# Editing a minibinder against a PqqD family protein

The target is a PqqD family protein from Pseudooceanicola.

Target sequence: MPYARSVAGYDLEAHSGGLILRARSGSTEHRLDRVSGLVYTFCDGRTSNCEIAGYLAMILGDAAPGPREMDRIITRLSLLGLVEVQPSASAA

Starting binder: MSEEEFEELLRELREEEGIDVEFVRELLRERGISPEEFMAIIGRRSREARREFIRLLARAFRR

Every structure and every effect on binding described here is a computational prediction, not a measurement.

## Mutant 1: E52I

In simulations of the complex, E52I binds more favorably than the starting design. On binder helix 4, E52 lies against target L12 and hydrogen-bonds to the backbone of target A14. Isoleucine gives up that bond, keeps L12 and adds target T41, suggesting that this spot suits a nonpolar side chain. This mutant becomes the parent, the best design so far and the base for further edits.

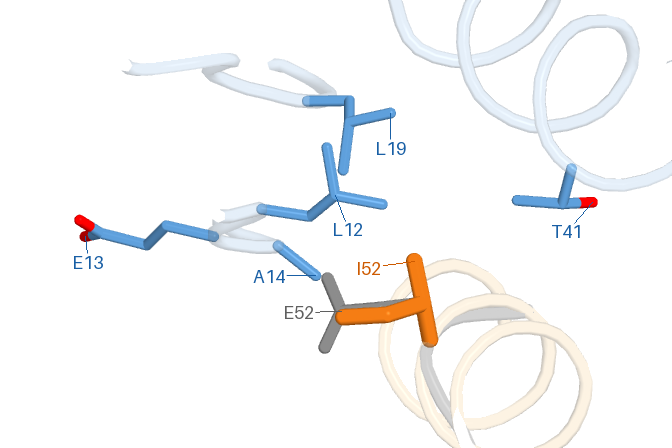
E52I with target L12, E13, A14, L19 and T41, showing the old side chain in gray, the new one in orange and target residues in blue. Only one of the repeated predictions is pictured each time, with dashes for its possible hydrogen bonds; a bond that most other predictions lack is treated as absent in the text.

## Mutant 2: A49N and R59Q

According to the prediction, the A49N and R59Q mutant binds worse than the parent. On helix 4, N49 turns a marginal contact with target T41 into packing and a hydrogen bond to its backbone. Binder Q59 keeps target H15 but loses arginine's packing and hydrogen bond at target A14. That loss may outweigh the gain, though neither edit is tested alone. Both are dropped.

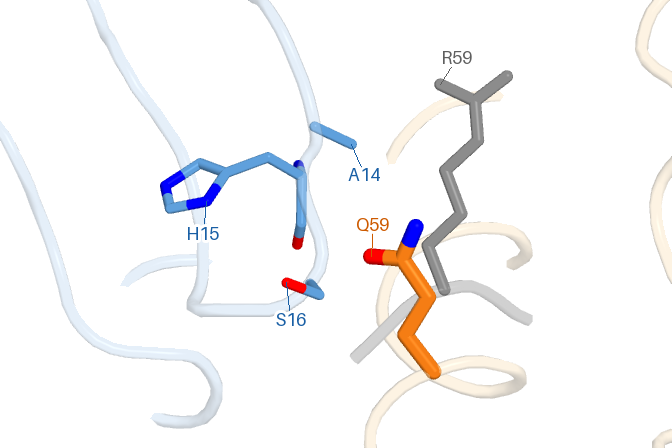
R59Q beside target A14, H15 and S16.

## Mutant 3: F61E

When F61E is applied, binding is expected to weaken. The parent's phenylalanine, on helix 4, rests against target R34, V35, L38 and L60, while glutamate finds no lasting partner. A charged group is probably a poor substitute for an aromatic ring on this largely hydrophobic patch, even with an arginine nearby. The parent keeps F61.

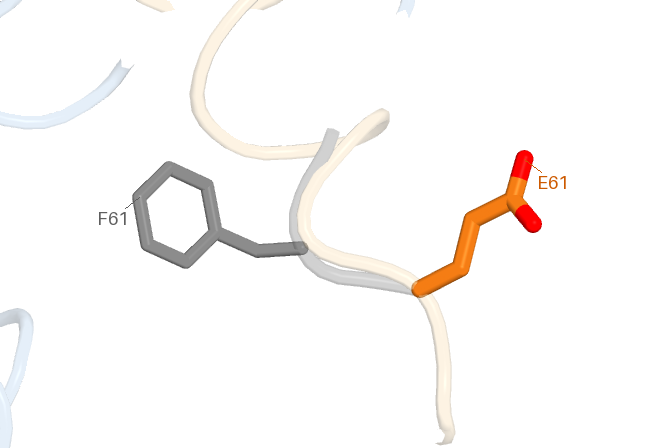
F61E with the old binder overlaid on the new pose and no target residue near enough to draw.

## Mutant 4: L27A

In simulations, L27A is predicted to bind far less favorably than the parent. L27, on binder helix 2, only grazes target I59, so its direct contact hardly explains so large a drop. However, binder F38 also loses I59, and binder R31 changes its hydrogen-bond partners on the target backbone. Leucine may brace this part of the binder in a way that the smaller alanine cannot. The edit is discarded.

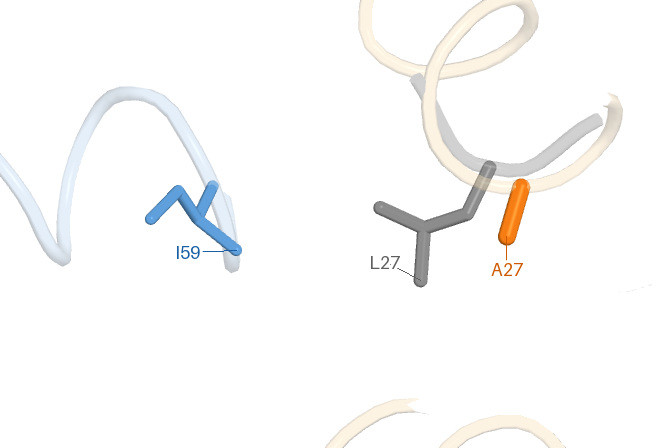
L27A near target I59.

## Mutant 5: F23W, A60V and R63A

The mutant carrying F23W, A60V and R63A is predicted to bind worse than the parent. Binder positions 23 and 63 have no stable target contact before or after. On helix 4, V60 still meets target R34 but loses alanine's backbone hydrogen bond to it, along with the contact to target S16. The bulky tryptophan could also disturb helix 2, so the cause remains open. None of the edits is kept.

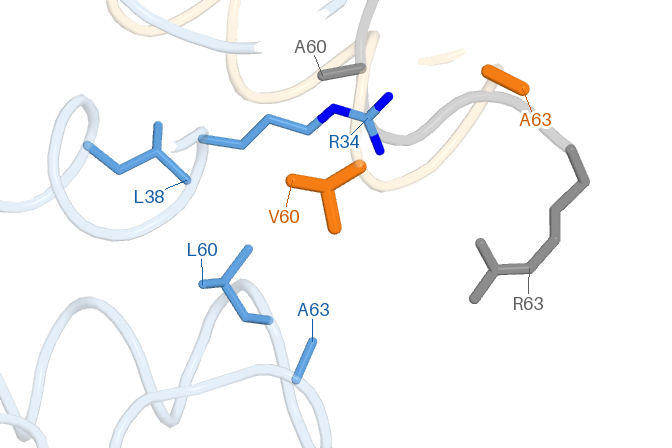
A60V and R63A with target R34, L38, L60 and A63, the old binder overlaid on the new pose.

## Mutant 6: R45E, R59G and A60Q

With R45E, R59G and A60Q, the modelled interaction weakens. In a binder loop, R45 touches target F42, forms a salt bridge with D44 and hydrogen-bonds to T47. Reversing its charge trades all of this for a pairing with target R46. Binder G59 loses target A14 and H15, bonding to R34 instead, and binder Q60 retains only packing against that arginine. Glycine may also loosen helix 4. The parent stands.

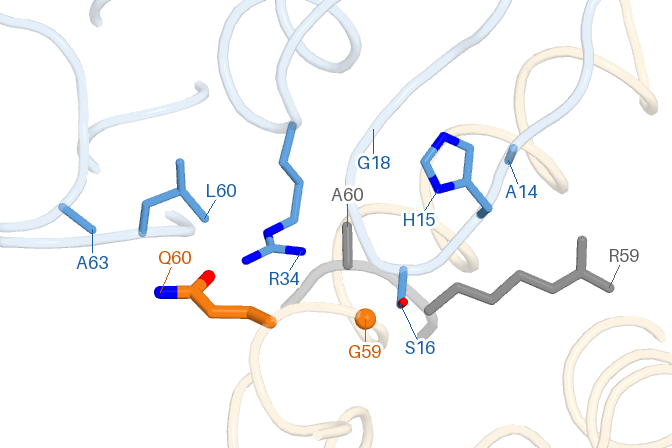
A60Q and R59G among target A14, H15, S16, G18, R34, L60 and A63.

## Mutant 7: I41P, R45M and R59D

In simulations of the complex, the I41P, R45M and R59D mutant is predicted to bind less favorably than the parent. Binder P41 keeps target F42 and Y55 but loses M58 and I59, and proline may distort helix 3. Binder M45 exchanges arginine's polar bonds for contact with target T41, while binder D59 moves from target A14 and H15 to S16. Any of these could contribute, and all are dropped.

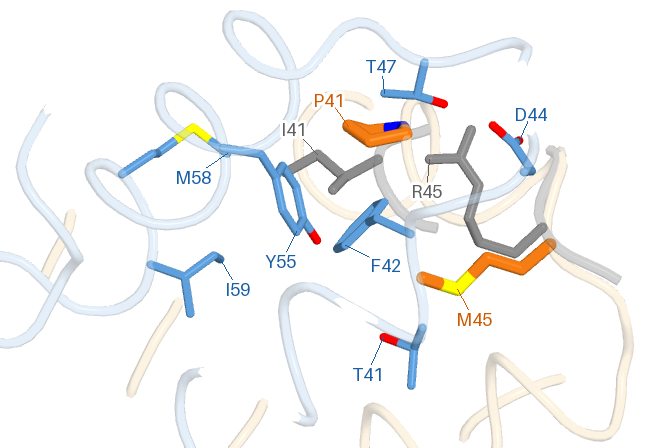
I41P and R45M with target T41, F42, D44, T47, Y55, M58 and I59.

## Mutant 8: I41V and A49K

According to the prediction, the I41V and A49K mutant binds about as well as the parent. Binder V41 no longer reaches target I59 but still covers F42, Y55 and M58. Binder K49 lies along target L12 and T41, where alanine made little contact. Both edits may be tolerated, or a loss and a gain may cancel. The parent is unchanged.

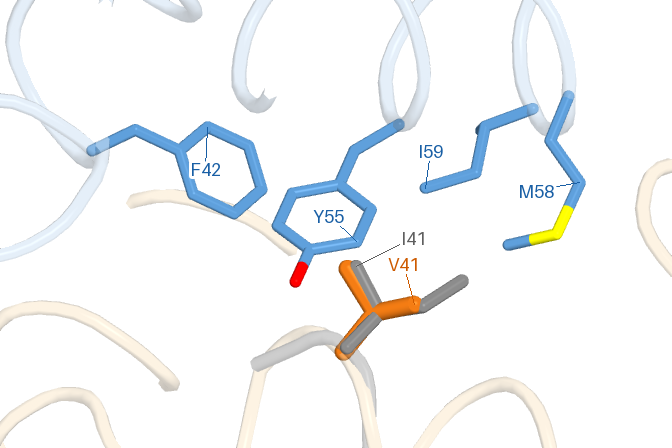
I41V with target F42, Y55, M58 and I59.

## Mutant 9: R45I and R59Q

When R45I and R59Q are applied, binding is predicted to strengthen. Binder I45 stays against target F42 without arginine's bonds to D44 and T47. Its neighbor, binder R44, gains a salt bridge with target E51, plus packing and a hydrogen bond with target Y55. Binder Q59 only skims target A14, H15 and S16, so the rearrangement around R44 is a plausible, unproven source of the gain. This mutant becomes the parent.

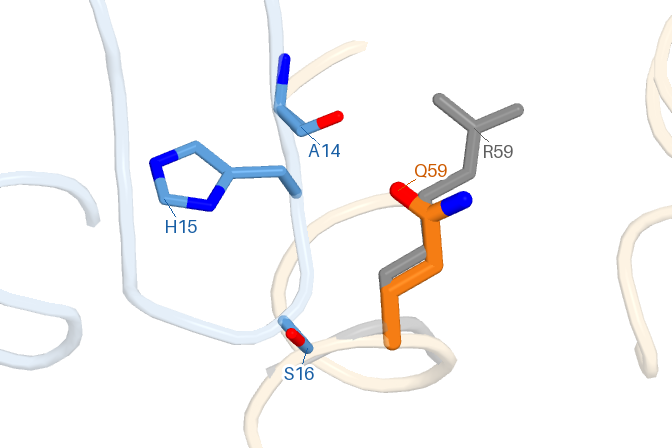
R59Q near target A14, H15 and S16.

## Mutant 10: E48R, A49N and A60V

Simulations have the E48R, A49N and A60V mutant binding more favorably than the parent. All three edits sit on helix 4. N49 packs against target T41 and hydrogen-bonds to its backbone, the clearest gain in contact. Binder R48 brings a like charge near target R24, and binder V60 loses target S16 and the hydrogen bond to R34.

All three carry forward. A49N and A60V each appeared earlier in a losing mutant, a reminder that a group's result need not apply to each member.

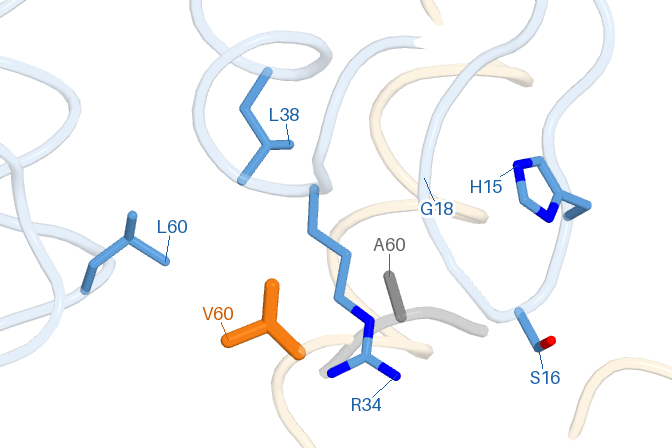
A60V with target H15, S16, G18, R34, L38 and L60.

## Mutant 11: F61Y

F61Y is predicted to bind much like the parent. By now binder F61 touches only target L60, and tyrosine holds no persistent contact at all. With the ring already less engaged than in the parent of mutant 3, there is probably little left to lose. The edit is not adopted.

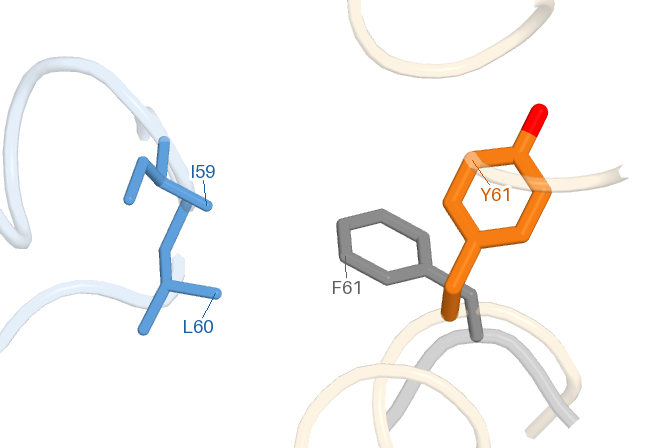
F61Y beside target I59 and L60.

## Mutant 12: R62F

With R62F, binding is expected to stay about the same. Neither side chain engages the target from this position at the end of helix 4, so the new ring apparently has nothing to bury itself against. Some nearby contacts lapse, including the hydrogen bond from binder R55 to target A14, without a clear cost. R62 stays in the parent.

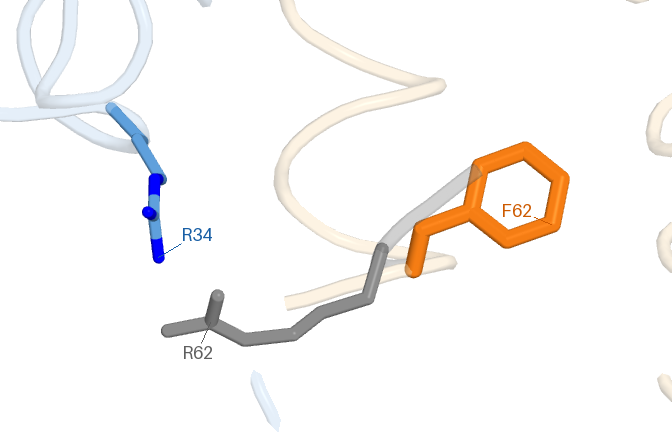
R62F near target R34.

## Mutant 13: I33L

In simulations, I33L binds about as favorably as the parent. From a binder loop, either side chain sits against target M58 and I59. This patch seems to accept an aliphatic residue of this size wherever it branches. The parent retains I33.

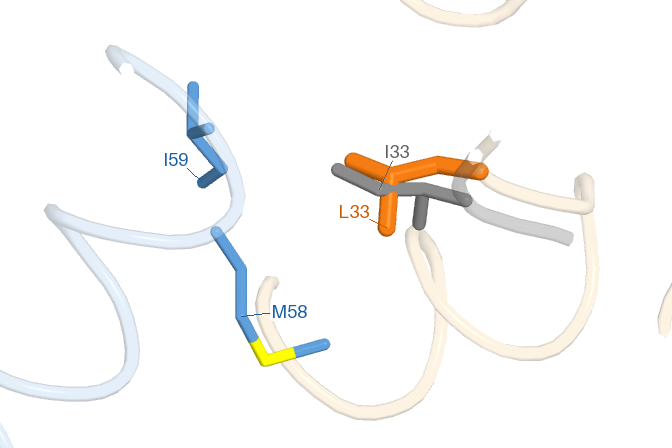
I33L with target M58 and I59.

## Mutant 14: L57A

According to the prediction, L57A binds worse than the parent. Leucine reaches from helix 4 to target I59, whereas alanine only brushes target L38 and I59. Shortening the side chain probably leaves this hydrophobic surface poorly covered. Binder R44 also loses its polar bonds to target E51 and Y55. The edit is set aside.

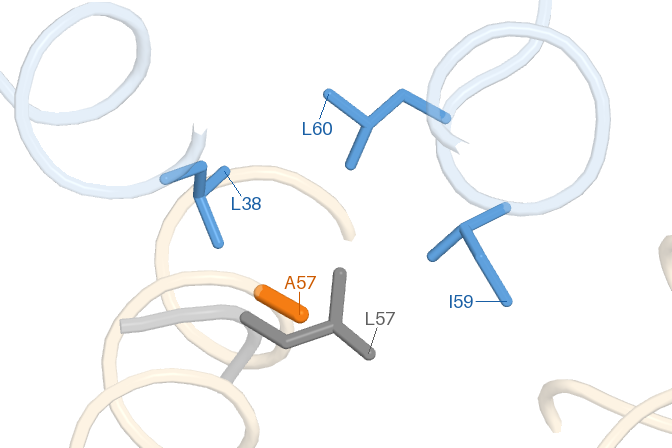
L57A with target L38, I59 and L60.

## Mutant 15: S2G, L9F and R63A

When S2G, L9F and R63A are applied, the computed interaction strengthens. The contacts do not explain why. Positions 2 and 9, on binder helix 1, do not engage the target before or after, and the binder's terminal A63 only just reaches target R34. Altered internal packing or the removal of a positive charge near R34 might help, but neither idea is tested alone. This mutant becomes the parent.

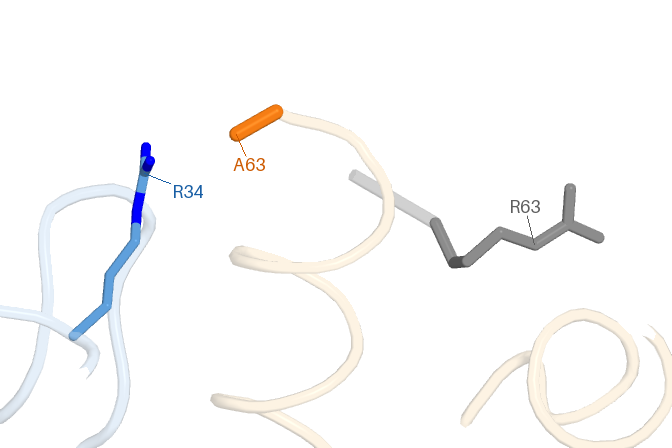
R63A near target R34, with the old binder overlaid on the new pose.

## Mutant 16: I41Q and R44W

In the modelled complex, the I41Q and R44W mutant binds far less favorably than the parent. On helix 3, polar Q41 keeps target Y55 and M58 but loses F42 and I59. Binder W44 holds on to target Y55, yet gives up the contact with F42, the salt bridge with E51 and the hydrogen bond to the R46 backbone. Losing hydrophobic and polar contacts together may explain the size of the drop. Neither edit is kept.

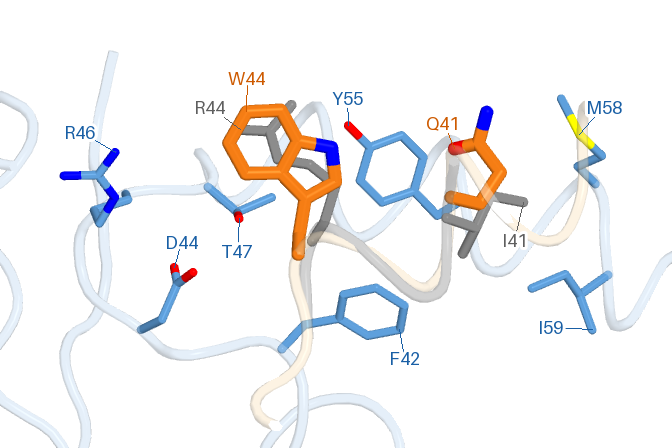
R44W and I41Q with target F42, D44, R46, T47, Y55, M58 and I59.

## Mutant 17: M1S, E37R and F61Y

The M1S, E37R and F61Y mutant is predicted to bind about as well as the parent. R37, on binder helix 3, gains a contact with target M58 that glutamate lacked, while binder positions 1 and 61 remain disengaged. An added contact evidently need not improve a design, and the parent stands.

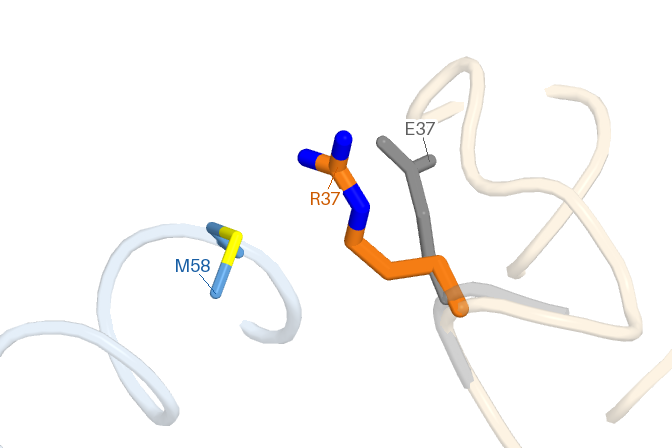
E37R beside target M58.

## Mutant 18: R31M, I41A and F53K

With R31M, I41A and F53K, binding is expected to weaken sharply. The mutant cannot be placed reliably on the target, so only the parent's contacts offer clues. There, binder R31 hydrogen-bonds to the backbone of target M58, binder I41 covers target F42, Y55, M58 and I59, and binder F53 meets target L38, T41 and F42. The edits remove a hydrogen-bond donor, shrink a hydrophobic side chain and put a charge at a nonpolar site, any of which could hurt. All are discarded.

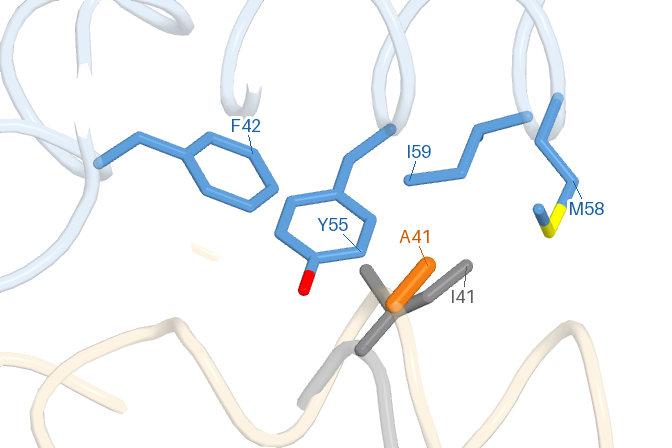
I41A with target F42, Y55, M58 and I59.

## Mutant 19: L27I

In simulations, L27I binds about as favorably as the parent. Like leucine, isoleucine makes only glancing contact with target I59. Set beside the large predicted loss with alanine, this suggests that hydrophobic bulk on helix 2 matters here more than exact shape. The parent keeps L27.

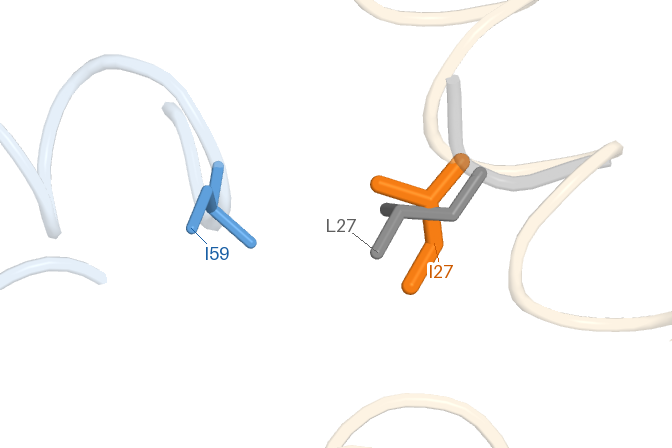
L27I near target I59.

## The resulting design

The best design overall is mutant 15, which carries S2G, L9F, R45I, E48R, A49N, E52I, R59Q, A60V and R63A. It is predicted to bind far better than the starting design, and its interface is modelled with confidence.

Final binder: MGEEEFEEFLRELREEEGIDVEFVRELLRERGISPEEFMAIIGRISRRNRRIFIRLLAQVFRA

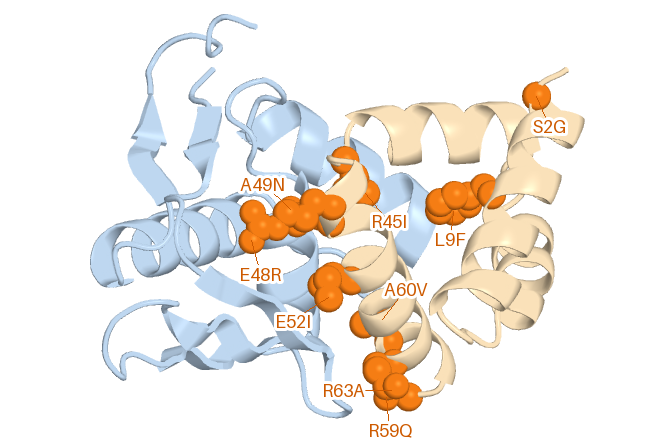
The whole final complex, with the target in pale blue, the binder in pale orange and side chains that differ from the start as orange spheres.

## What this target wants from a binder

The predictions favor hydrophobic cover for target L38, F42, Y55, M58 and I59, supplied by binder I33, I41, I45, F53, L56 and L57. Single edits give the clearest guidance on the binder: isoleucine is preferred to glutamate at 52, leucine is preferred to alanine at 57, and either leucine or isoleucine serves at 27 and 33.

Around that core, the favored design makes specific polar contacts. Binder R31 bonds to the backbone of target M58, binder R44 engages target E51, Y55 and the R46 backbone, and binder N49 bonds to the backbone of target T41. These positions were only edited in groups, so their individual value is less certain.

The predictions disfavor alanine at binder position 27 or 57, and glutamate at 61 while that position rests on a hydrophobic patch. They also disfavor the combinations that put proline, glutamine or alanine at 41, tryptophan at 44 or lysine at 53. The favored binder keeps its core bulky and nonpolar, including a residue such as L27 that hardly meets the target.